Mutations in a nanobody modelled against a kinesin light chain-like protein

The target is a kinesin light chain-like protein from Adineta steineri, possibly a single domain of it.

Target sequence: MGYLYSNCDMTENALRCELKALELYRQTLSSEHINIANSLRNIGLDYENMNNLSEALRYFNESLSIYRANYGPEHEMVKRGEADIVRLKDKQVSLSTHEIESKKFKQ

Starting nanobody sequence: QVQLQESGGGLVQAGGSLRLSCAVSGITFADSRFYWYRQAPGKQRELVAIIRNDGEAFYADSAKGRFTISRDNTKNTVYLQMDNLKPEDTAVYYCNAQDGGRHYWGQGTQVTVSS

The predicted pose of the binder on its target:
């Protein structure tokens, strides 16, 4: 089950370990290998946990592209990837609305 | 309703072992990530271990080589096997589940390691 990268040095945060694992996967696996998509999605979750919505969305989009290359449109991983995108875009809209209201109040 | 119930804590001598369990309901367990955190008195809560939905695990430096996180998708349960326990491992241990963008916390289980 991916044990090669499960014991990454934890003096690094989980995001750093995930990025190192992704780099190694890209060097050793085909570009559309499902392990790359899984890694990208988990990096996206890490960025979302950090409130870095633009990076989270970028990684979720790349992950979804690979899931679509491997699976049909009704596959659960494609649907989950699509839900991640919707969730992140909804969060971005809510943030932008708050910024617009804040600027309007100051003017 | 999402529920996380930790168990398996207790008093143990230094060098001993404990296995913590986190029974989970109300989420899509197979697609969730799980975390173990701990909080010692007067200290901030700190991450101990992570397990991904695909079973890959990550460990804090303080836990590496001594603790093992695992999951059983058929029992909807997450485990933390803690070996070679030290007094500094004394803390309340918390299970956390991440289902998409949402995080859920258990109530915690006390681990006390005596010298």
């Amino acid at each position: 089950m991916g044990y090669l990268y499960s014991n990454c040095d934890m003096t690094e945060n989980a995001l750093r370990c995930e990025l190192k694992a992704l780099e190694l996967y890209r060097q050793t696996l085909s570009s559309e290998h499902i392990n790359i998509a899984n890694s990208l999605r988990n990096i996206g979750l890490d960025y979302e946990n950090m409130n870095n919505l633009s990076e989270a969305l970028r990684y979720f989009n790349e992950s979804l592209s690979i899931y679509r290359a491997n699976y049909g449109p009704e596959h659960e991983m494609v649907k989950r990837g699509e839900a991640d995108i919707v969730r992140l875009k909804d969060k971005q809209v809510s943030l932008s609305t708050h910024e617009i209201e804040s600027k309007k109040f100051k003017q | 309703q999402v529920q996380l119930q930790e168990s398996g804590g207790g008093l143990v001598q230094a060098g001993g072992s404990l296995r913590l369990s986190c029974a989970v309901s109300g989420i899509t367990f197979a697609d969730s990530r799980f975390y173990w955190y701990r909080q010692a008195p007067g200290k901030q809560r700190e991450l101990v271990a992570i397990i991904r939905n695909d079973g890959e695990a990550f460990y804090a430096d303080s836990a590496k080589g001594r603790f093992t996180i695992s999951r059983d998708n058929t029992k909807n349960t997450v485990y933390l096997q803690m070996d070679n326990l030290k007094p500094e491992d004394t803390a309340v241990y918390y299970c956390n589940a991440q289902d998409g963008g949402r995080h859920y916390w258990g109530q915690g289980t006390q681990v006390t390691v005596s010298s």

The site is largely helical and includes the target's acidic E18 and D46, basic R41 and R80, polar N42 and N49, and nonpolar L45, along with a loop bearing Y5 and M10. All structures and binding changes here are computed predictions, not measurements. Residues are numbered sequentially along each chain, not by an antibody scheme.

In the starting model, the nanobody's CDR1 forms salt bridges from D31 to the target's R41 and R80, and from R33 to its E18 and D46. The nanobody's F58, in CDR2, lies against the target's M10, C17 and E18, while its Y35, Q98 and H103 hydrogen-bond to the target's N49. Each round mutates the parent, meaning the best design so far. Mutated positions always belong to the nanobody, and their contact partners to the target.

Round 1 introduces D31A and R33Q in CDR1, and predicted binding moves sharply downward relative to the parent. The model cannot place the variant reliably. Alanine and glutamine are uncharged, so the likely cause is the simultaneous loss of salt bridges to the target's basic R41 and R80 and its acidic E18 and D46.

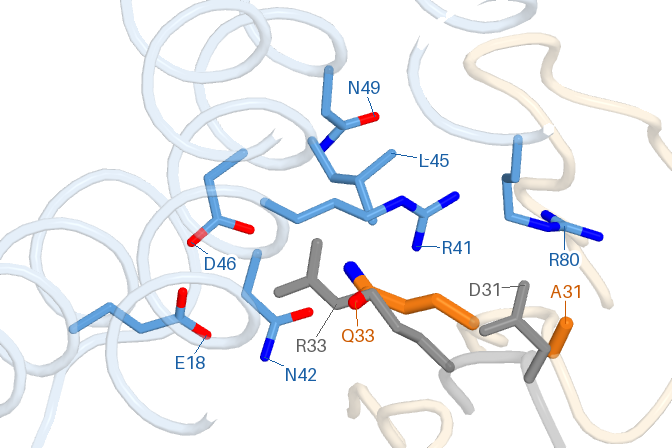
R33Q and D31A near target E18, R41, D46 and R80, with old side chains gray, new ones orange and target residues blue. In every panel, a dashed line is a polar contact in that particular model; some don't hold up in repeat predictions, and the text doesn't count them.

Once R33N and F58Y are in the sequence in round 2, predicted affinity is lower. N33 keeps a hydrogen bond to N42 but gives up arginine's salt bridges and its contact with L45. Y58 meets A14 and C17 but leaves M10 and E18. The pose also shifts, which makes the loss hard to apportion.

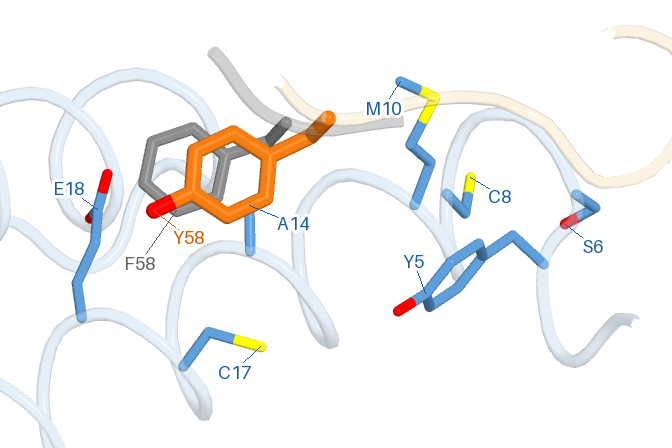
F58Y with target M10, A14, C17 and E18.

As a result of T28Y in CDR1 and I50K in CDR2 in round 3, predicted affinity increases. Threonine only grazes R80, whereas Y28 rests against E76 and R80. Isoleucine only brushes A14, whereas K50 lies along M10 and forms salt bridges with E18 and D46. Lysine plausibly suits this spot by offering a nonpolar stem to the methionine and a positive tip to the acids. Elsewhere, the nanobody's N53 gains a hydrogen bond to N42 and its D99 a salt bridge to R80, while its F58 leaves C17. Both mutations are carried forward in the new parent.

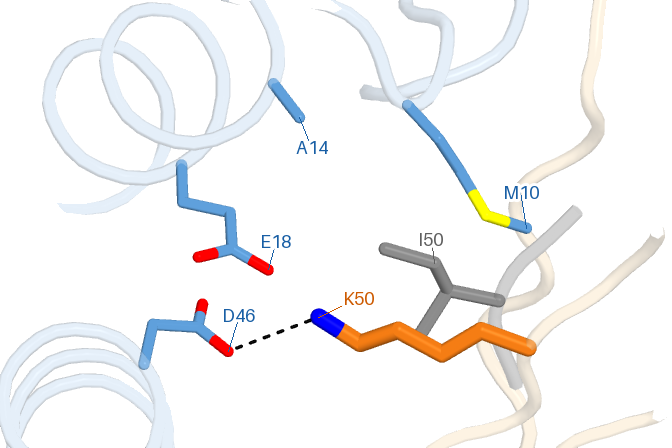
I50K with target M10, A14, E18 and D46.

In round 4, the effect of Y28R and R33H on predicted binding is strongly negative. No dependable complex emerges. Arginine at 28 would put a positive charge beside R80, and the shorter, mostly neutral histidine is unlikely to reproduce the salt bridge from R33 to D46. Either could contribute.

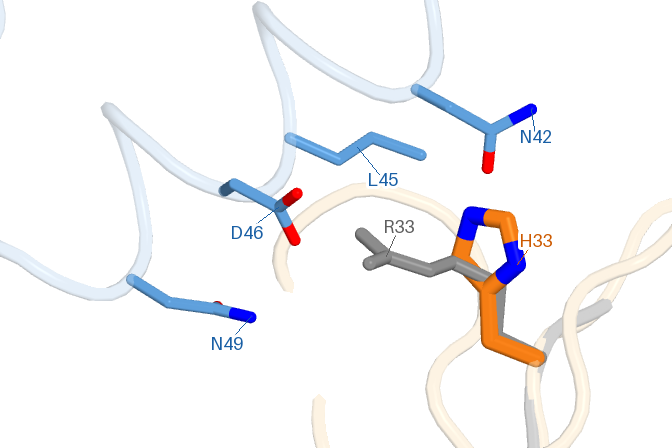
R33H laid onto the parent's pose, with target N42, L45, D46 and N49.

After D99Y and G101Q in CDR3 in round 5, the binder shows a large predicted loss in affinity, and its placement becomes uncertain. Tyrosine cannot replace the salt bridge from D99 to R80. Glutamine adds bulk where glycine only skims E48 and R87, and may crowd the site or restrict the loop.

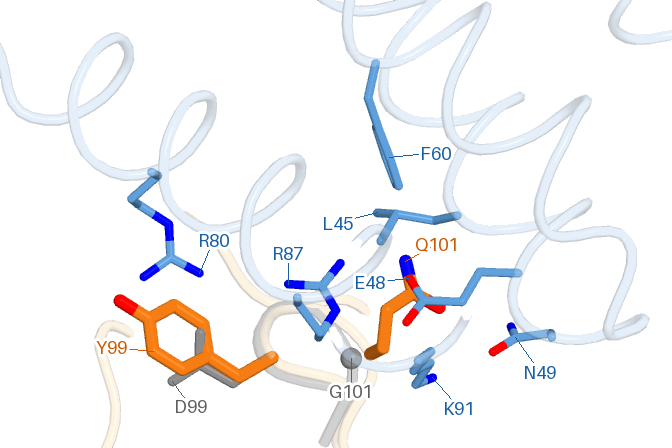
G101Q and D99Y laid onto the parent's pose, with target E48, R80 and R87.

Round 6 brings D31E and F58G, and modelled binding falls steeply. E31 stays against M77 and R80 but, despite keeping its charge, loses the salt bridges to R41 and R80, which suggests that side-chain length matters. G58 has no stable contact where phenylalanine covers Y5, C8, M10 and E18. The nanobody's R52 also loses a salt bridge to E18.

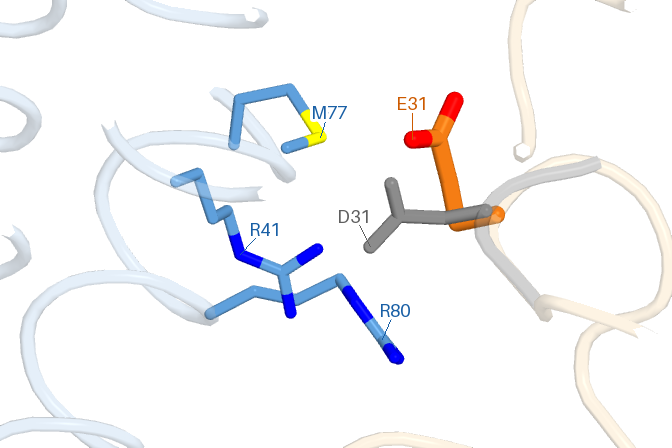
D31E with target R41, M77 and R80.

With R52D and F58I in CDR2 in round 7, affinity is predicted to be lower. R52 hydrogen-bonds to Y5 and pairs with E18, whereas D52, though still touching N42, sets a probably repulsive negative charge near E18. I58 meets M10 and A14 but gives up the ring's contacts with Y5, C8 and E18.

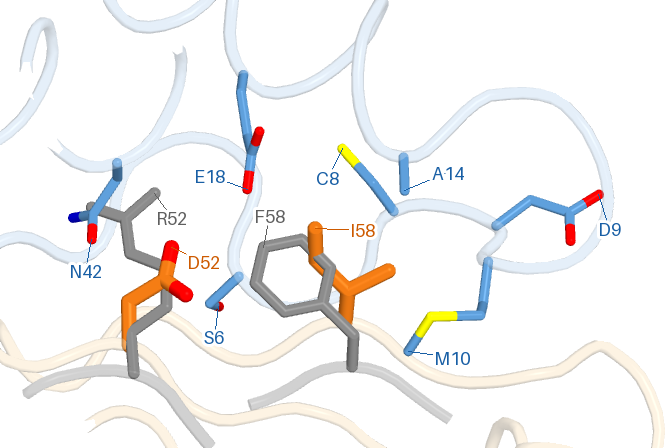
F58I and R52D with target M10, A14, E18 and N42.

As a result of A57F and Y59M in CDR2 in round 8, predicted affinity increases. Alanine has no lasting contact, and F57 only brushes Y5 and S6. M59 grazes C8, where tyrosine grazes D9 and M10. The nanobody's R33 gains a hydrogen bond to the backbone of N42, while its R52 loses the salt bridge to E18. These small changes do not clearly explain the gain. Both mutations join the parent.

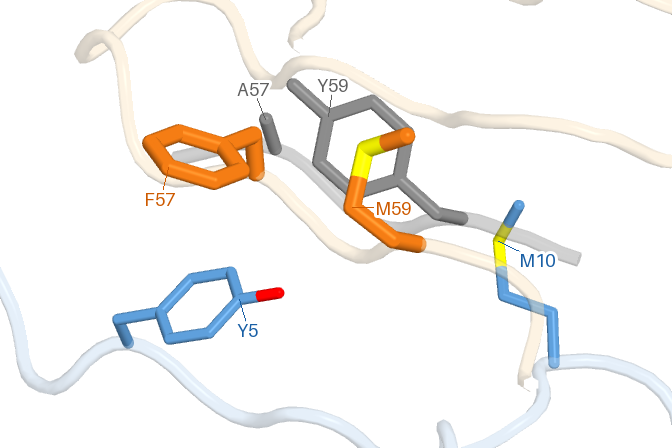
Y59M and A57F with target Y5 and M10.

The effect of R33H and K50G in round 9 is strongly negative in the model, which finds no trustworthy arrangement. In the parent, R33 pairs with D46, and K50 with both E18 and D46. Removing these positive charges together probably leaves the acidic patch poorly matched, and glycine also forfeits lysine's contact with M10.

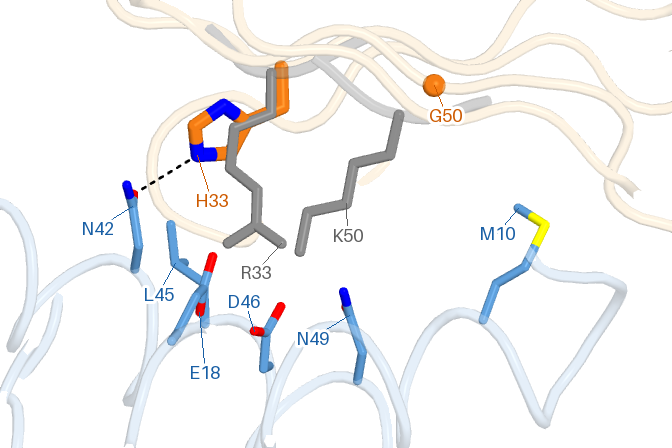
R33H and K50G with target M10, E18, L45 and D46.

After D54Y and E56L in CDR2 in round 10, predicted affinity is far below the parent's. Y54 touches and hydrogen-bonds to N38, where aspartate has no regular partner, and L56 lies against C17 and E18, whereas glutamate rests on Y5. The nanobody's R52 takes over the salt bridges to E18 and D46 from its K50, and its Y35 loses the hydrogen bond to N49. The new contacts apparently fail to make up for those displaced.

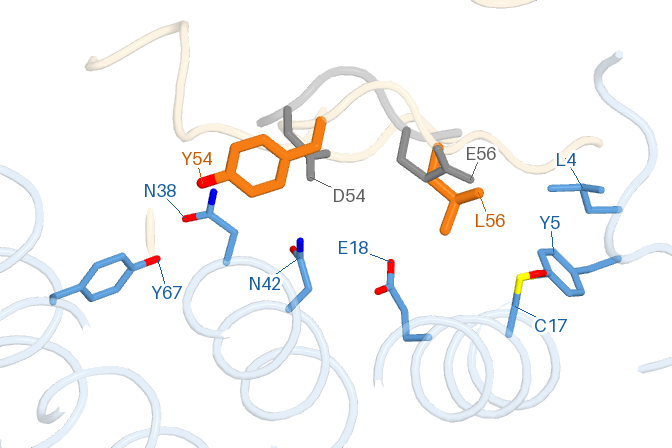
E56L and D54Y with target Y5, C17, E18 and N38.

Round 11 combines F58L with G101S, and predicted binding moves sharply downward. L58 trades phenylalanine's contact with E18 for Y5, M10 and A14, and S101 presses against R87, which glycine only skims. The contacts do not account for so large a drop, though the loss of the ring or of glycine's flexibility may play a part.

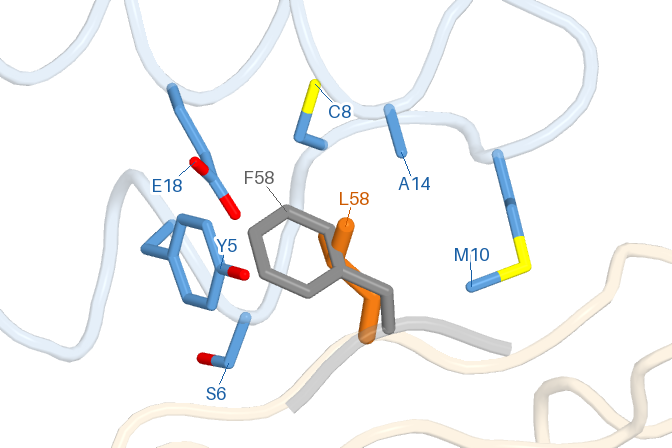
F58L with target Y5, M10, A14 and E18.

Once Y28F and D31S are present in round 12, expected affinity is lower. F28 lies against R80 much as tyrosine does. S31 stays beside M77 and R80, but the salt bridges to R41 and R80 give way to hydrogen bonds. The lost charge is the likelier cause, and the nanobody's added contacts, from R33 to N42 and from D54 to N38, do not make up the difference.

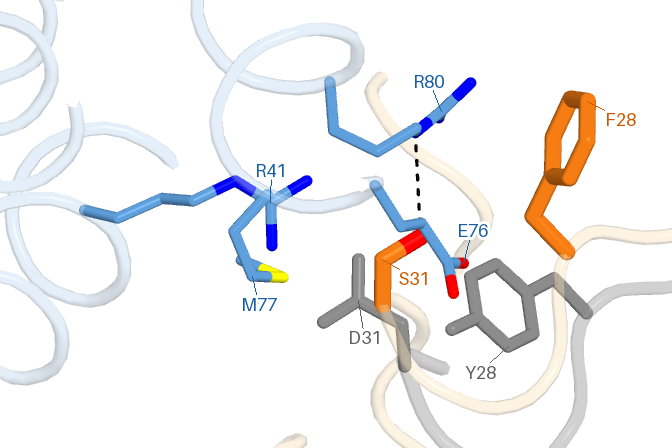
D31S and Y28F with target R41, E76, M77 and R80.

As a result of E56S and Q98R in round 13, predicted affinity decreases greatly, and the binding mode is unresolved. In the parent, E56 rests on Y5 and Q98 hydrogen-bonds to N49. Serine may be too short for the first contact, and arginine too long to fit where a neutral amide serves for the second.

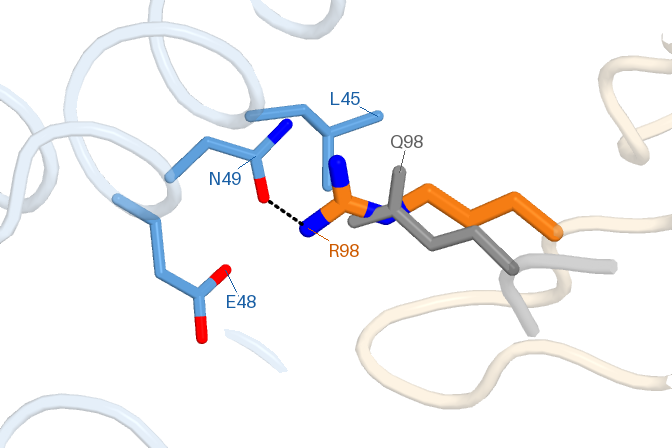
Q98R with target L45, E48 and N49.

In round 14, the effect of D31S and D99N on computed binding is strongly negative, with no reliable placement. Both aspartates pair with R80 in the parent, and D31 also with R41. The drop exceeds that in round 12, where D31S comes with D99 intact, suggesting that this basic patch needs at least some opposing charge.

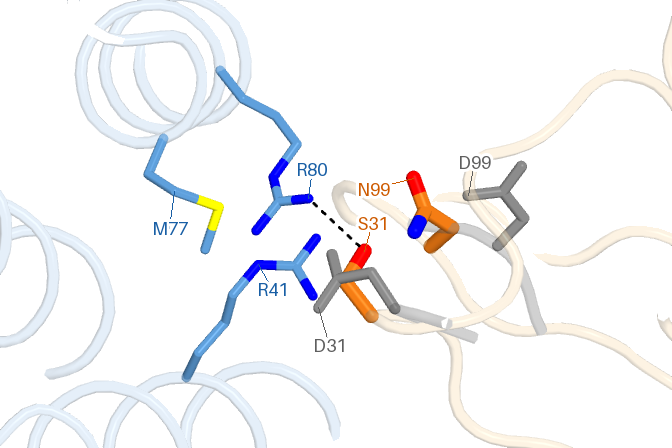
D31S and D99N with target R41, M77 and R80.

After Y28F and D99S in round 15, the binder shows a predicted loss in affinity. F28 retains contact with R80 and adds E76, and the nanobody's M59 reaches Y5. S99, however, loses the salt bridge to R80 and finds no stable partner, the more probable source of the decline. D31 remains, which may be why the loss is milder than in round 14.

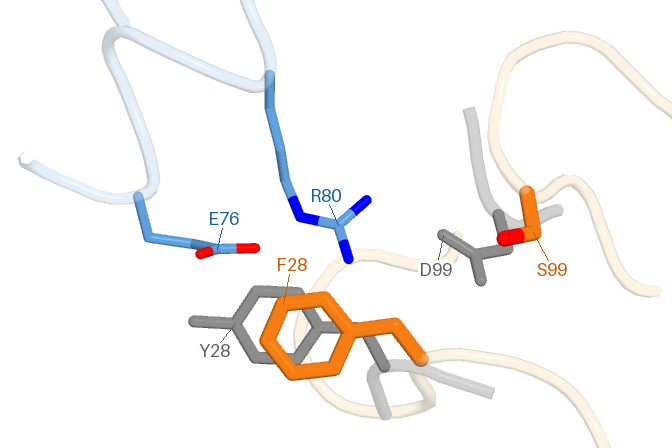
Y28F and D99S with target E76 and R80.

Round 16 introduces R33N and E56V, and modelled binding moves downward. N33 hydrogen-bonds to N42 but lacks arginine's reach to L45 and its salt bridge to D46. V56 loses glutamate's contact with Y5, and the nanobody's D31 slips off M77. Either mutation could underlie the loss.

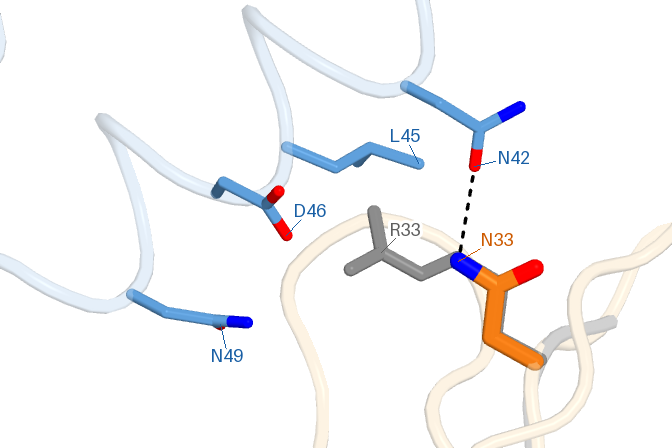
R33N with target N42, L45, D46 and N49.

With R33N and F58L in round 17, predicted affinity is lower. N33 again bonds only to N42, and L58 exchanges E18 for L4, M10 and A14. The nanobody's R52 gains contact with L4, its M59 with Y5, and its F57 a backbone hydrogen bond to Y5, apparently without enough benefit. F58L accompanies a smaller loss here than in round 11, which casts some suspicion on G101S there.

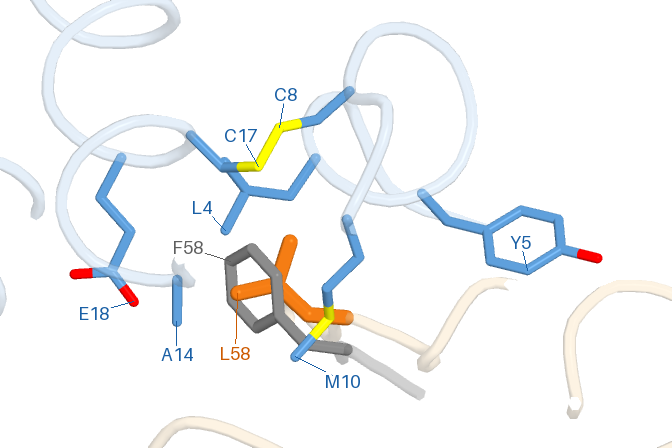
F58L with target L4, M10, A14 and E18.

As a result of Y28T and R52L in round 18, predicted affinity roughly holds, and the parent is retained. The restored threonine only brushes E76 and R80, where tyrosine rests on R80. L52 keeps arginine's contact with N42 and adds E18. Neither the ring at 28 nor the charge at 52 seems essential, which points toward I50K as the main contributor in round 3, although the present mutations could be offsetting each other.

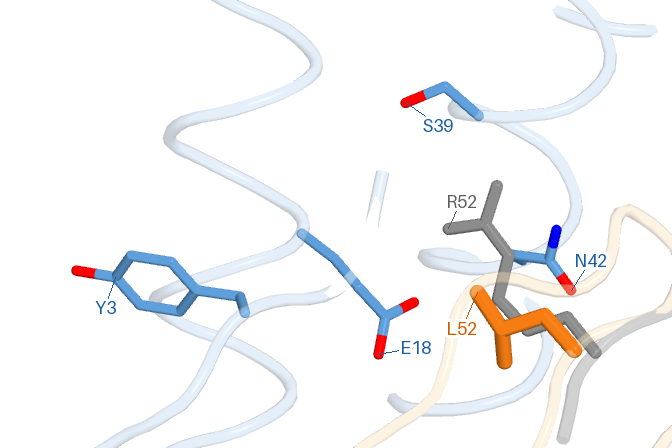
R52L with target E18, S39 and N42.

The effect of N53Y and E56V in round 19 on predicted binding is strongly negative. Y53 lies against N38 and N42 but loses asparagine's hydrogen bond to N42, although the nanobody's R33 gains one. V56 keeps the contact with Y5. Since E56V accompanies a milder loss in round 16, the bulky ring at 53 is the likelier problem.

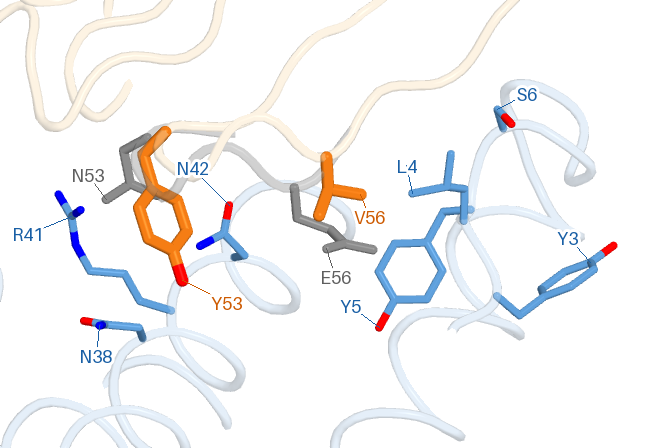
E56V and N53Y with target Y5, N38 and N42.

The best design overall is the parent from round 8, carrying T28Y, I50K, A57F and Y59M. Its interface is modelled with confidence, and its predicted binding is far better than that of the start.

Final nanobody sequence: QVQLQESGGGLVQAGGSLRLSCAVSGIYFADSRFYWYRQAPGKQRELVAKIRNDGEFFMADSAKGRFTISRDNTKNTVYLQMDNLKPEDTAVYYCNAQDGGRHYWGQGTQVTVSS

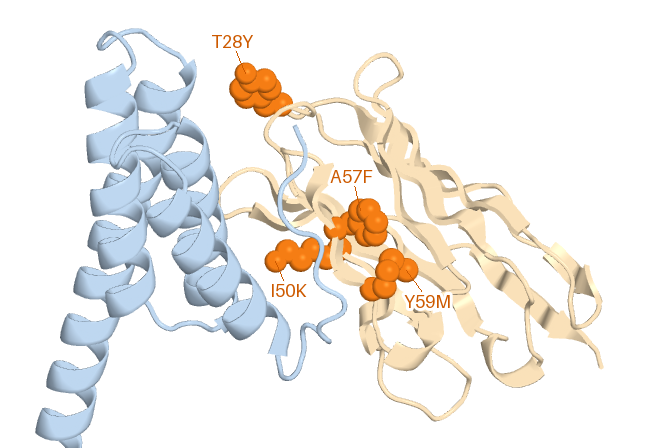
The final complex, with the target pale blue, the nanobody pale orange and side chains that differ from the start as orange spheres.

Because the mutations come in pairs, preferences at single positions remain inferences. The predictions chiefly favor a binder that matches both charged patches on this target. Long, positive side chains at nanobody positions 33 and 50 meet the target's E18 and D46 while also lying against its L45 and M10. Aspartates at nanobody positions 31 and 99 meet the target's R80, with D31 also reaching R41. Around these, the models favor the nanobody's N53 as a small polar partner for the target's N42, and retain hydrogen bonds from the nanobody's Y35, Q98 and H103 to the target's N49.

Phenylalanine is favored at nanobody position 58, where every replacement tried accompanies a predicted loss. F57 and M59 are favored as a pair for unclear reasons, while positions 28 and 52 appear more tolerant. The predictions argue against neutralizing the charged anchors, lengthening the acid at 31, placing like charges near the target's E18 or R80, adding bulk at nanobody positions 53, 54, 98 or 101, and gaining peripheral contacts at the expense of the central salt bridges.